# Designing a minibinder against ArgC

The target is ArgC from Acrasis kona.

Target sequence: MLKLITVALLLLHSHLITADYIDLLLEKELLYNTQGESMENSISYRLTNESIYLTSYDISNVNPSINIVSASLYITSQDIEEMKREGATEEESLTAQDSTISILLSAPFERSMSLTKISSGLSFISQHVIRKGETIAVDITDSIIYLQRSNSQDISLGFRIVGTTMTSFASRDYDARSSYIQIKCLNV

Starting minibinder: SRRERRRRQRELRRVFGRLRRALRAGEVTDELLRQALALNPFTLNEALQEAGYSPEQVPAAFDRAEQ

The predicted pose of the binder on its target:
């Protein structure tokens, strides 16, 4: 009995140490297309291969003393019913369920920036398949550590469709469904 | 329109196919960069990075395409 209680206390202590998390919520977002048209402050953003969806998160509280174990970007694609409720056409709703998306590290962005400046500031991180209605986790640990070591105030991430499919993302006004970053760290 | 979208997709494939071949051969022209930039700058950025362009080389290539 004493041994079982001791093991339980060690497991509890161990679990508490490994449960330190920092959530970074979406602070800014912008959809930009190849014709130089942009959109912000929408309830959702429909992404094709002729546009890019840019997001920004405040990391100023992730100071260099924090020992980062891992960092994940959580992305949710809206399902067809959500898209229809928000005005997707029948043609748009008939697109493939699966999309391939590229996740890109972005230089800081503003709506007033030229398409060339936005485009040339993007760096590839990884590529993933996402199904409409699915939430995926993308490993961005190296990017977060890089920005932490640089004392950056923000991290900016771009999402781009590979191929001819379309997917949609909820804006920050839909907190449960908008993209966010979770950083796992050793306790402070 | 659907027909115009298909035509645009075919041109995009043609130009970026040429661009990727030229990048592999080390023979990329300013005119080809201009064509690619006009079609899709996000795909241009992707193609340059696939070809191993550094963070300094990518913006320089965009500047060259714009003059």
């Amino acid at each position: 009995m004493l041994k079982l209680i001791t093991v339980a206390l060690l497991l509890l202590h161990s679990h508490l140490i490994t449960a330190d998390y920092i959530d970074l919520l979406l602070e800014k977002e912008l959809l930009y297309n190849t014709q130089g048209e942009s959109m912000e402050n929408s309830i959702s953003y429909r992404l094709t291969n002729e546009s890019i969806y840019l997001t920004s998160y405040d990391i100023s509280n992730v100071n260099p003393s924090i020992n980062i174990v891992s960092a994940s970007l959580y992305i949710t694609s809206q399902d067809i019913e959500e898209m229809k409720r928000e005005g997707a056409t029948e043609e748009e709703s008939l697109t493939a369920q699966d999309s391939t998306i590229s996740i890109l590290l972005s230089a800081p962005f503003e709506r007033s920036m030229s398409l060339t400046k936005i485009s040339s500031g993007l760096s590839f991180i990884s590529q993933h398949v996402i199904r409409k209605g699915e939430t995926i986790a993308v490993d961005i640990t190296d990017s977060i550590i890089y920005l932490q070591r640089s004392n950056s105030q923000d991290i900016s991430l771009g999402f781009r469709i590979v191929g001819t499919t379309m997917t949609s993302f909820a804006s920050r006004d839909y907190d449960a469904r908008s993209s966010y970053i979770q950083i796992k760290c050793l306790n402070v | 329109s659907r027909r115009e979208r298909r035509r645009r997709q075919r041109e995009l494939r043609r130009v970026f196919g040429r661009l990727r071949r030229a990048l592999r051969a080390g023979e990329v022209t300013d005119e080809l960069l201009r064509q690619a930039l006009a079609l899709n700058p996000f795909t241009l950025n992707e193609a340059l990075q696939e070809a191993g362009y550094s963070p300094e080389q990518v913006p320089a290539a965009f500047d060259r395409a714009e003059q």

All structures and outcomes described here are computed predictions, and none has been checked by experiment.

## R5E

The R5E variant ranks better than the starting design and is carried forward. Arg5, in the binder's first helix, forms a salt bridge with the target's Glu91, whereas Glu5 finds no lasting partner on the target. That salt bridge is evidently dispensable, but the contacts do not explain why reversing the charge helps.

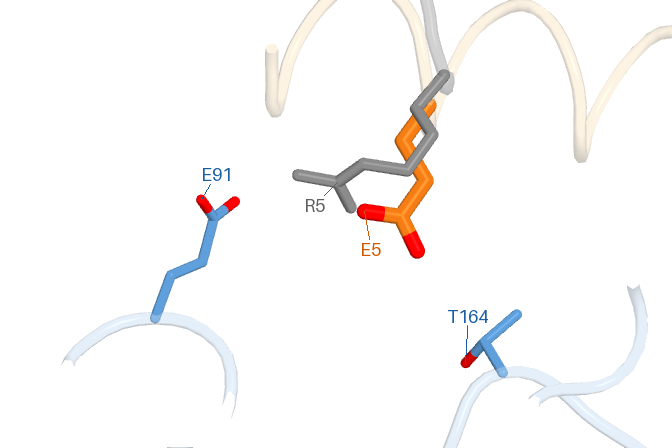
R5E beside the target's Glu91 and Thr164, with the old side chain in gray, the new one in orange and target residues in blue. Here and below, any dashes link polar atoms that lie close in one sampled model; the discussion ignores those that don't recur across predictions.

## E46M

With E46M, the design ranks worse than the best so far, and Glu46 stays. This glutamate in the binder's third helix pairs with Arg160 on a target strand. Methionine gives up the salt bridge and lies against the target's Phe124, while the binder's Pro41 and Asn45 lose some packing. The new nonpolar contact appears to be a poor exchange for the charge pair.

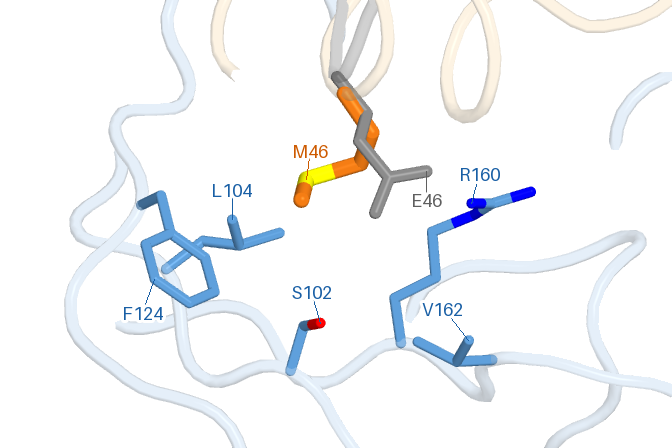
E46M with the target's Ser102, Leu104, Phe124, Arg160 and Val162.

## N45L

N45L ranks far worse. The binder's Asn45, also in the third helix, rests against the target's Ser119 and hydrogen-bonds to the backbone of Ser119 and Leu122. With leucine, the complex can no longer be modelled reliably. Leucine is similar in size but has no amide, which suggests that the hydrogen bonds help locate the binder.

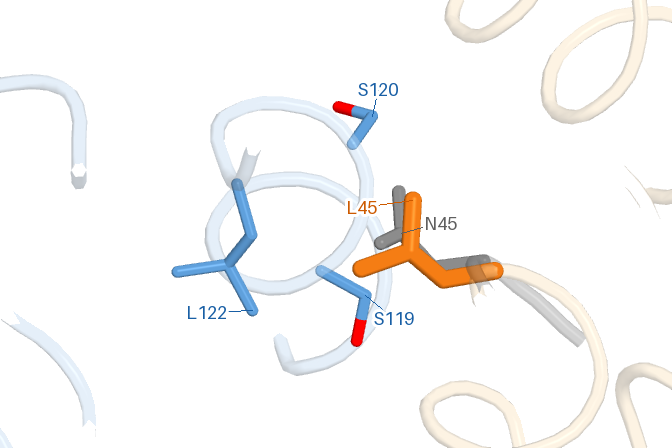
N45L with the target's Ser119, Ser120 and Leu122.

## F62K

Replacing Phe62 with lysine, F62K, ranks far worse. From the binder's fourth helix, the phenyl ring covers Thr116, Ser119 and Ser120 on a target helix. The lysine variant yields no dependable binding arrangement. A flat ring can lie across these small side chains, and a flexible, charged chain probably cannot provide the same fit.

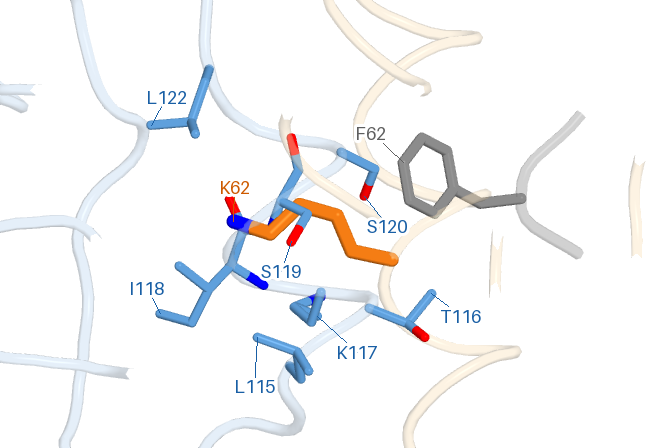
F62K laid onto the earlier design's pose, with target residues Leu115 through Ser120 and Leu122.

## F42L

F42L ranks better and joins R5E in the best design so far. Phe42, in the binder's third helix, touches the target's Thr34, Ser51, Ile52, Leu115, Ser119 and Arg160. Leucine lets go of Thr34 and Ser119, keeps the others, and adds a hydrogen bond from its own backbone to Arg160.

Nearby, the binder's Leu37 and Pro41 come to rest on the target's Thr116, although Pro41 leaves Thr34 and the binder's Glu66 loses its hydrogen bond to Thr116. The binder's Glu5 also approaches the like-charged Glu50 of the target. On balance, a smaller side chain that is still hydrophobic seems to seat the helix better.

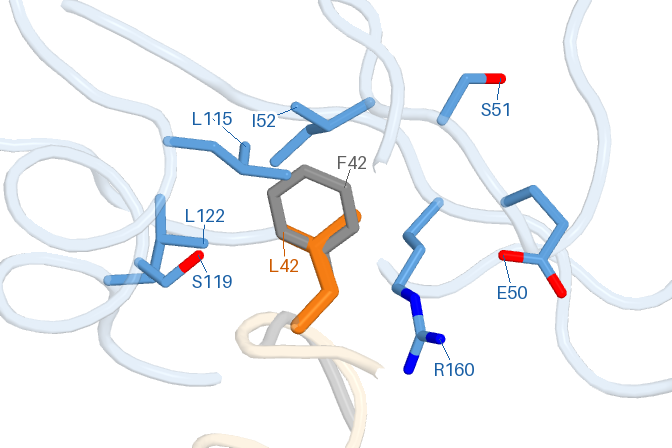
F42L with the target's Glu50, Ser51, Ile52, Leu115, Ser119, Leu122 and Arg160.

## L37M

The L37M variant ranks about the same as the best design so far, so leucine is retained. Either side chain reaches from the binder's second helix to the target's Thr116, though in the variant the binder's Glu66 loses touch with that residue. This modest contact appears to accept either nonpolar shape.

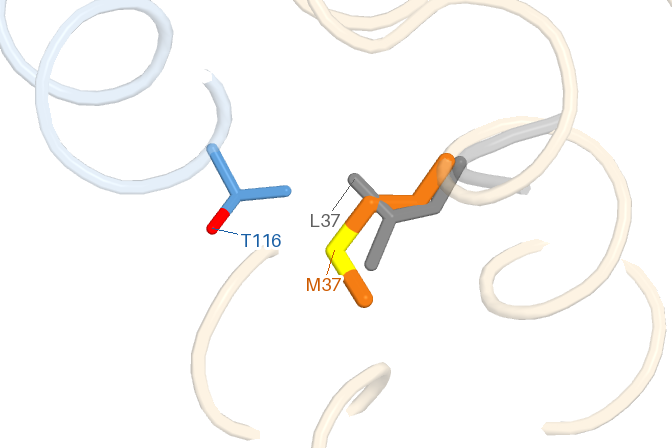
L37M with the target's Thr116.

## E46D

Shortening the binder's Glu46 through E46D ranks worse. Aspartate still forms the salt bridge with the target's Arg160, but the binder's Thr43 no longer hydrogen-bonds to that arginine. The binder's Glu5 moves away from the target's Glu50, which does not make up the difference. Taken with the methionine result, this suggests that position 46 needs both negative charge and enough reach to preserve the network around Arg160.

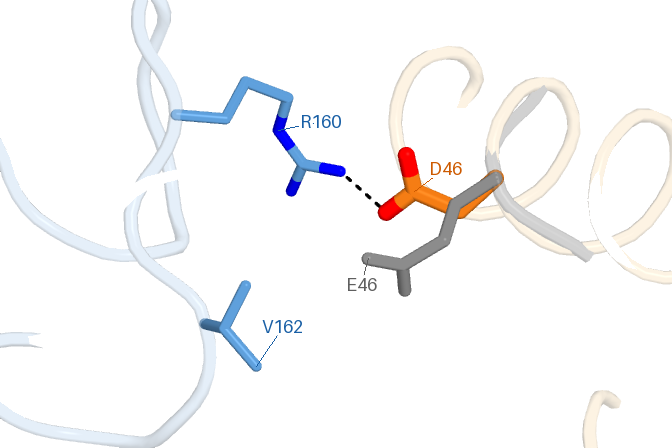
E46D with the target's Arg160 and Val162.

## L42Y

L42Y ranks far worse. The binder's Leu42 sits among the target's Ser51, Ile52, Leu115 and Arg160, and with tyrosine there the binder's placement becomes uncertain. Phenylalanine is accommodated in the starting design, so a ring alone is unlikely to be the problem. The added hydroxyl may make the side chain too long or too polar for this site.

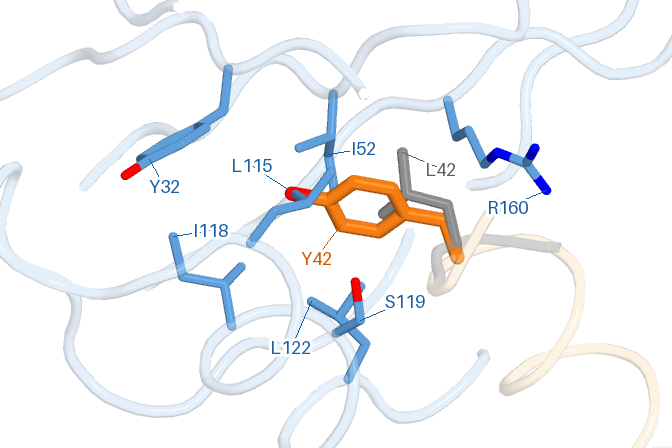
L42Y laid onto the earlier design's pose, with the target's Tyr32, Ile52, Leu115, Ile118, Ser119, Leu122 and Arg160.

## L42E

The L42E replacement ranks far worse and gives no trustworthy model of the complex. Although the target's Arg160 is close enough to suggest a salt bridge, the binder's Leu42 also lies against the nonpolar Ile52 and Leu115. Stripping water from a carboxylate in such surroundings probably costs more than a charge pair could return.

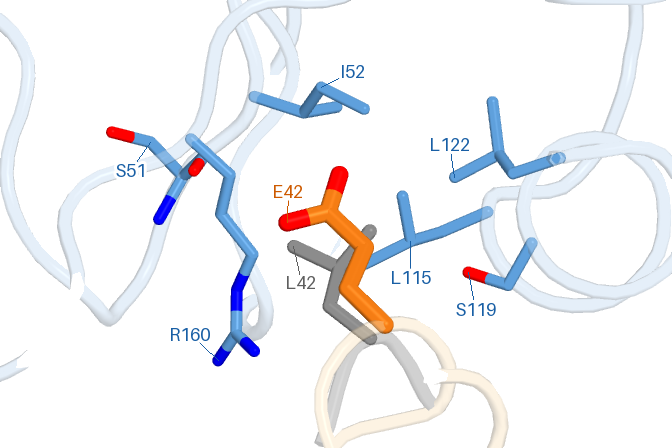
L42E laid onto the earlier design's pose, with the target's Ser51, Ile52, Leu115, Ser119, Leu122 and Arg160.

## R8L

With R8L, the design ranks worse. Arg8 extends from the binder's first helix to two target loop residues, making a hydrogen bond to Thr34 and a salt bridge with Glu50. Leucine makes no persistent contact, and the binder's Leu42 also separates from the target's Ser51. This polar patch seems to offer little to a hydrophobic side chain.

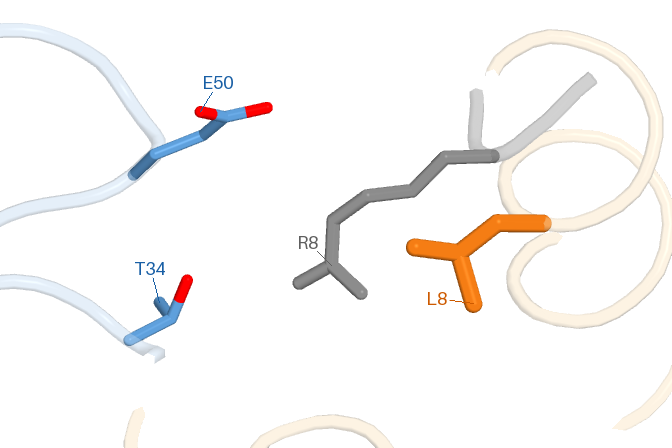
R8L with the target's Thr34 and Glu50.

## Q49E

Q49E ranks worse. Gln49, in the binder's third helix, touches the target's Ser123 and hydrogen-bonds to the backbone of Leu122 and Phe124. Glutamate keeps the Phe124 bond and lies against Ser123 and Phe124, but loses the bond to Leu122. An amide can both donate and accept hydrogen bonds, whereas a carboxylate only accepts, which likely makes glutamine the fuller match for this strand.

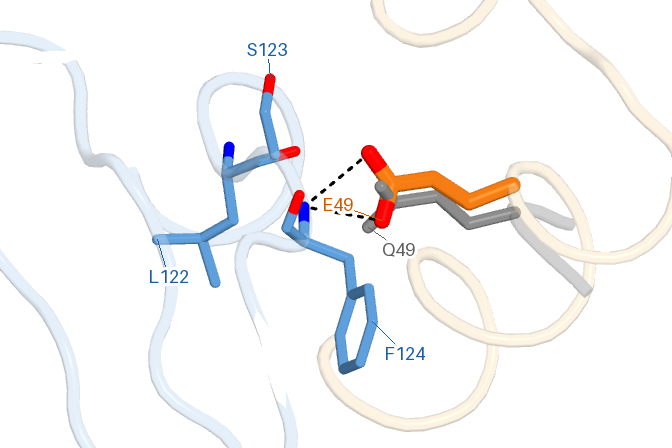
Q49E with the target's Leu122, Ser123 and Phe124.

## R8S

Serine at position 8, R8S, ranks worse than arginine. It maintains neither the hydrogen bond to the target's Thr34 nor the salt bridge with Glu50. The binder's Pro41 also leaves the target's Thr116, and Glu5 draws away from Glu50. Since a nonpolar and a small polar replacement both fall short, arginine's length and positive charge are probably what count.

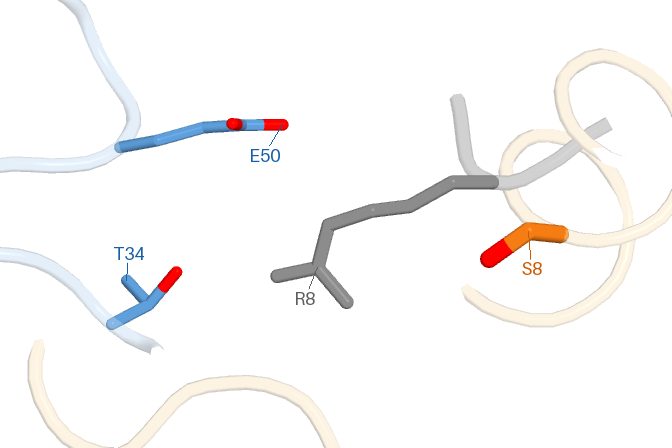
R8S with the target's Thr34 and Glu50.

## L42Q

L42Q ranks far worse, leaving the binder without a well-defined position on the target. Glutamine is uncharged and not much larger than leucine, yet it brings a polar amide to the site beside the target's Ile52 and Leu115. Polarity is the feature it shares with tyrosine and glutamate, so the site appears to require a wholly nonpolar side chain.

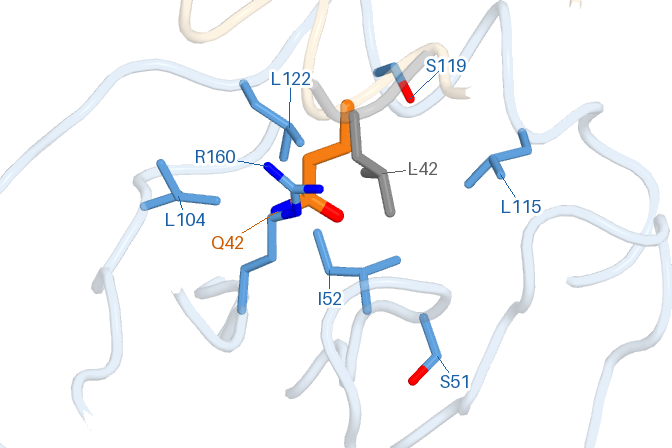
L42Q laid onto the earlier design's pose, with the target's Ser51, Ile52, Leu104, Leu115, Ser119, Leu122 and Arg160.

## L39E

The L39E variant ranks far worse. Leu39, in the binder's second helix, only grazes the target's Thr34, and glutamate has no steady partner on the target. Yet the whole binder shifts: Leu42 leaves the target's Ser51, Gln49 loses its hydrogen bond to Leu122, and Val58 leaves Ser120. The slight direct contact cannot account for this, so Leu39 may instead support the binder's own fold.

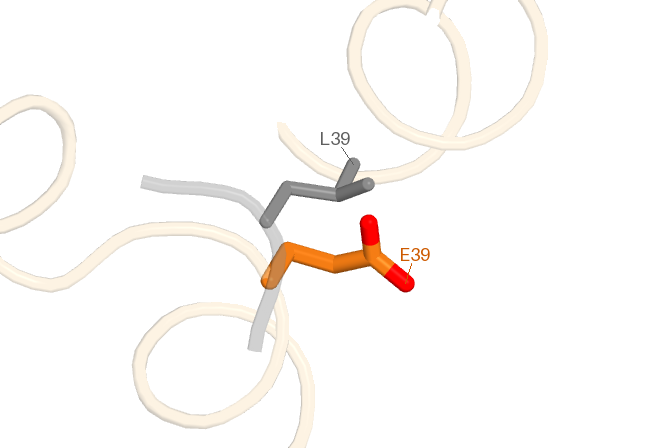
L39E, with no target residue close enough to be drawn.

## F62W

Enlarging the binder's Phe62 through F62W ranks far worse. Tryptophan still covers the target's Thr116, Ser119 and Ser120, but other binder residues pull away: Gln49 from Ser123, Val58 from Ser120 and Glu66 from Thr116. The binder's Arg8 gains some packing with the target's Glu50. The bulkier ring may prop the surfaces apart and, together with the lysine result, points to a need for phenylalanine's particular size and shape.

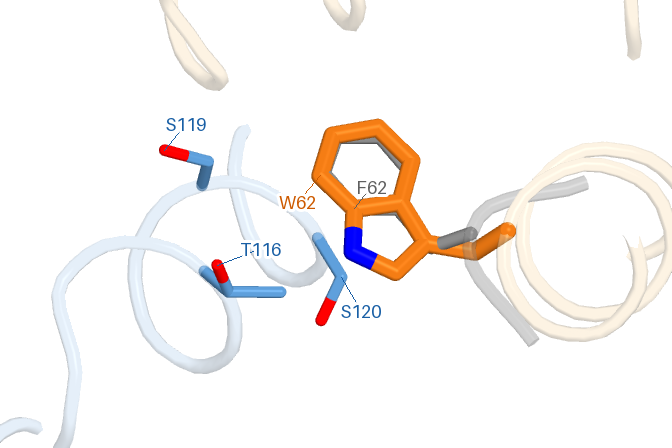
F62W with the target's Thr116, Ser119 and Ser120.

## N45F

N45F ranks far worse. The ring reaches the target's Leu104, Leu122 and Ser123, but gives up asparagine's hydrogen bonds to the backbone of Ser119 and Leu122. The binder's Gln49 also loses its Phe124 hydrogen bond and its Ser123 contact, and Val58 leaves Ser120. As with leucine, a hydrophobic group seems unable to stand in for an amide that satisfies the target's backbone.

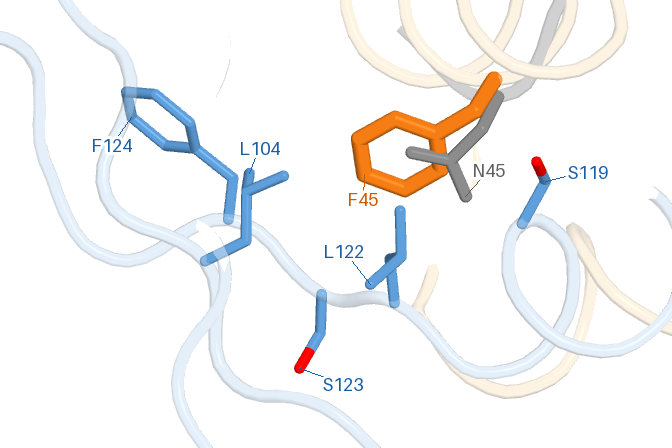
N45F with the target's Leu104, Ser119, Leu122, Ser123 and Phe124.

## V58L

V58L ranks better and is kept. Val58, in the binder's fourth helix, rests on the target's Ser120, while leucine only brushes Ser120 and Leu122. The binder's Pro55 gains a contact with the target's Ser123, and Phe62 loses its contact with Thr116. These changes do not clearly explain the gain. The helix may settle more favorably, or it may benefit from leucine's greater helical propensity.

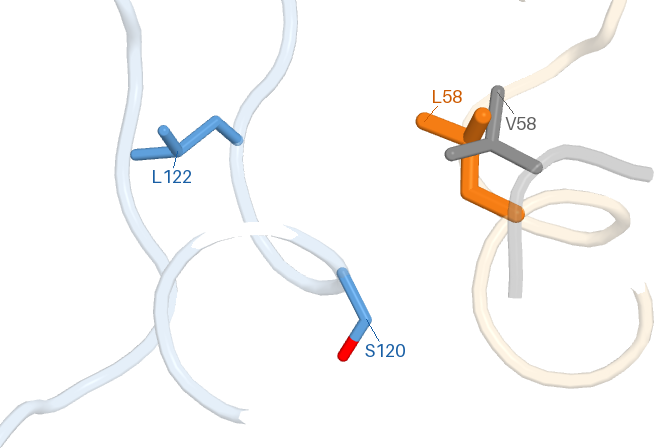
V58L with the target's Ser120 and Leu122.

## The resulting design

The best design overall is R5E/F42L/V58L. It ranks far better than the starting design, and its interface is predicted with confidence.

Final sequence: SRREERRRQRELRRVFGRLRRALRAGEVTDELLRQALALNPLTLNEALQEAGYSPEQLPAAFDRAEQ

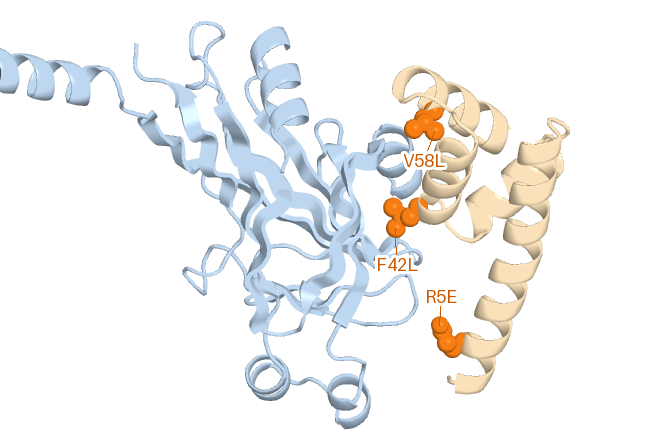
The whole final complex, with the target in pale blue, the binder in pale orange and the side chains that differ from the start as orange spheres.

## What ArgC wants from a binder

The predictions place the heart of the interface on the binder's third helix. They favor a compact, nonpolar side chain at position 42, against the target's Ile52 and Leu115, with leucine ahead of phenylalanine. Around it they favor precise polar partners: the amides of Asn45 and Gln49 for the target backbone at Ser119, Leu122 and Phe124, and the full reach of Glu46, alongside Thr43, for Arg160.

On the flanks, the preferred binder residues are Phe62 over the target's Ser119 and Ser120, and Arg8 for its Thr34 and Glu50. Leucine is favored over valine at position 58 and glutamate over arginine at position 5, for reasons that remain unclear, while position 37 accepts leucine or methionine.

The predictions argue most strongly against polar groups at position 42, hydrophobic replacements at 45, lysine or tryptophan at 62, and glutamate at 39, even though that position hardly meets the target. Losing Arg8, shortening or neutralizing Glu46, or putting a negative charge at position 49 carries a smaller but clear predicted cost.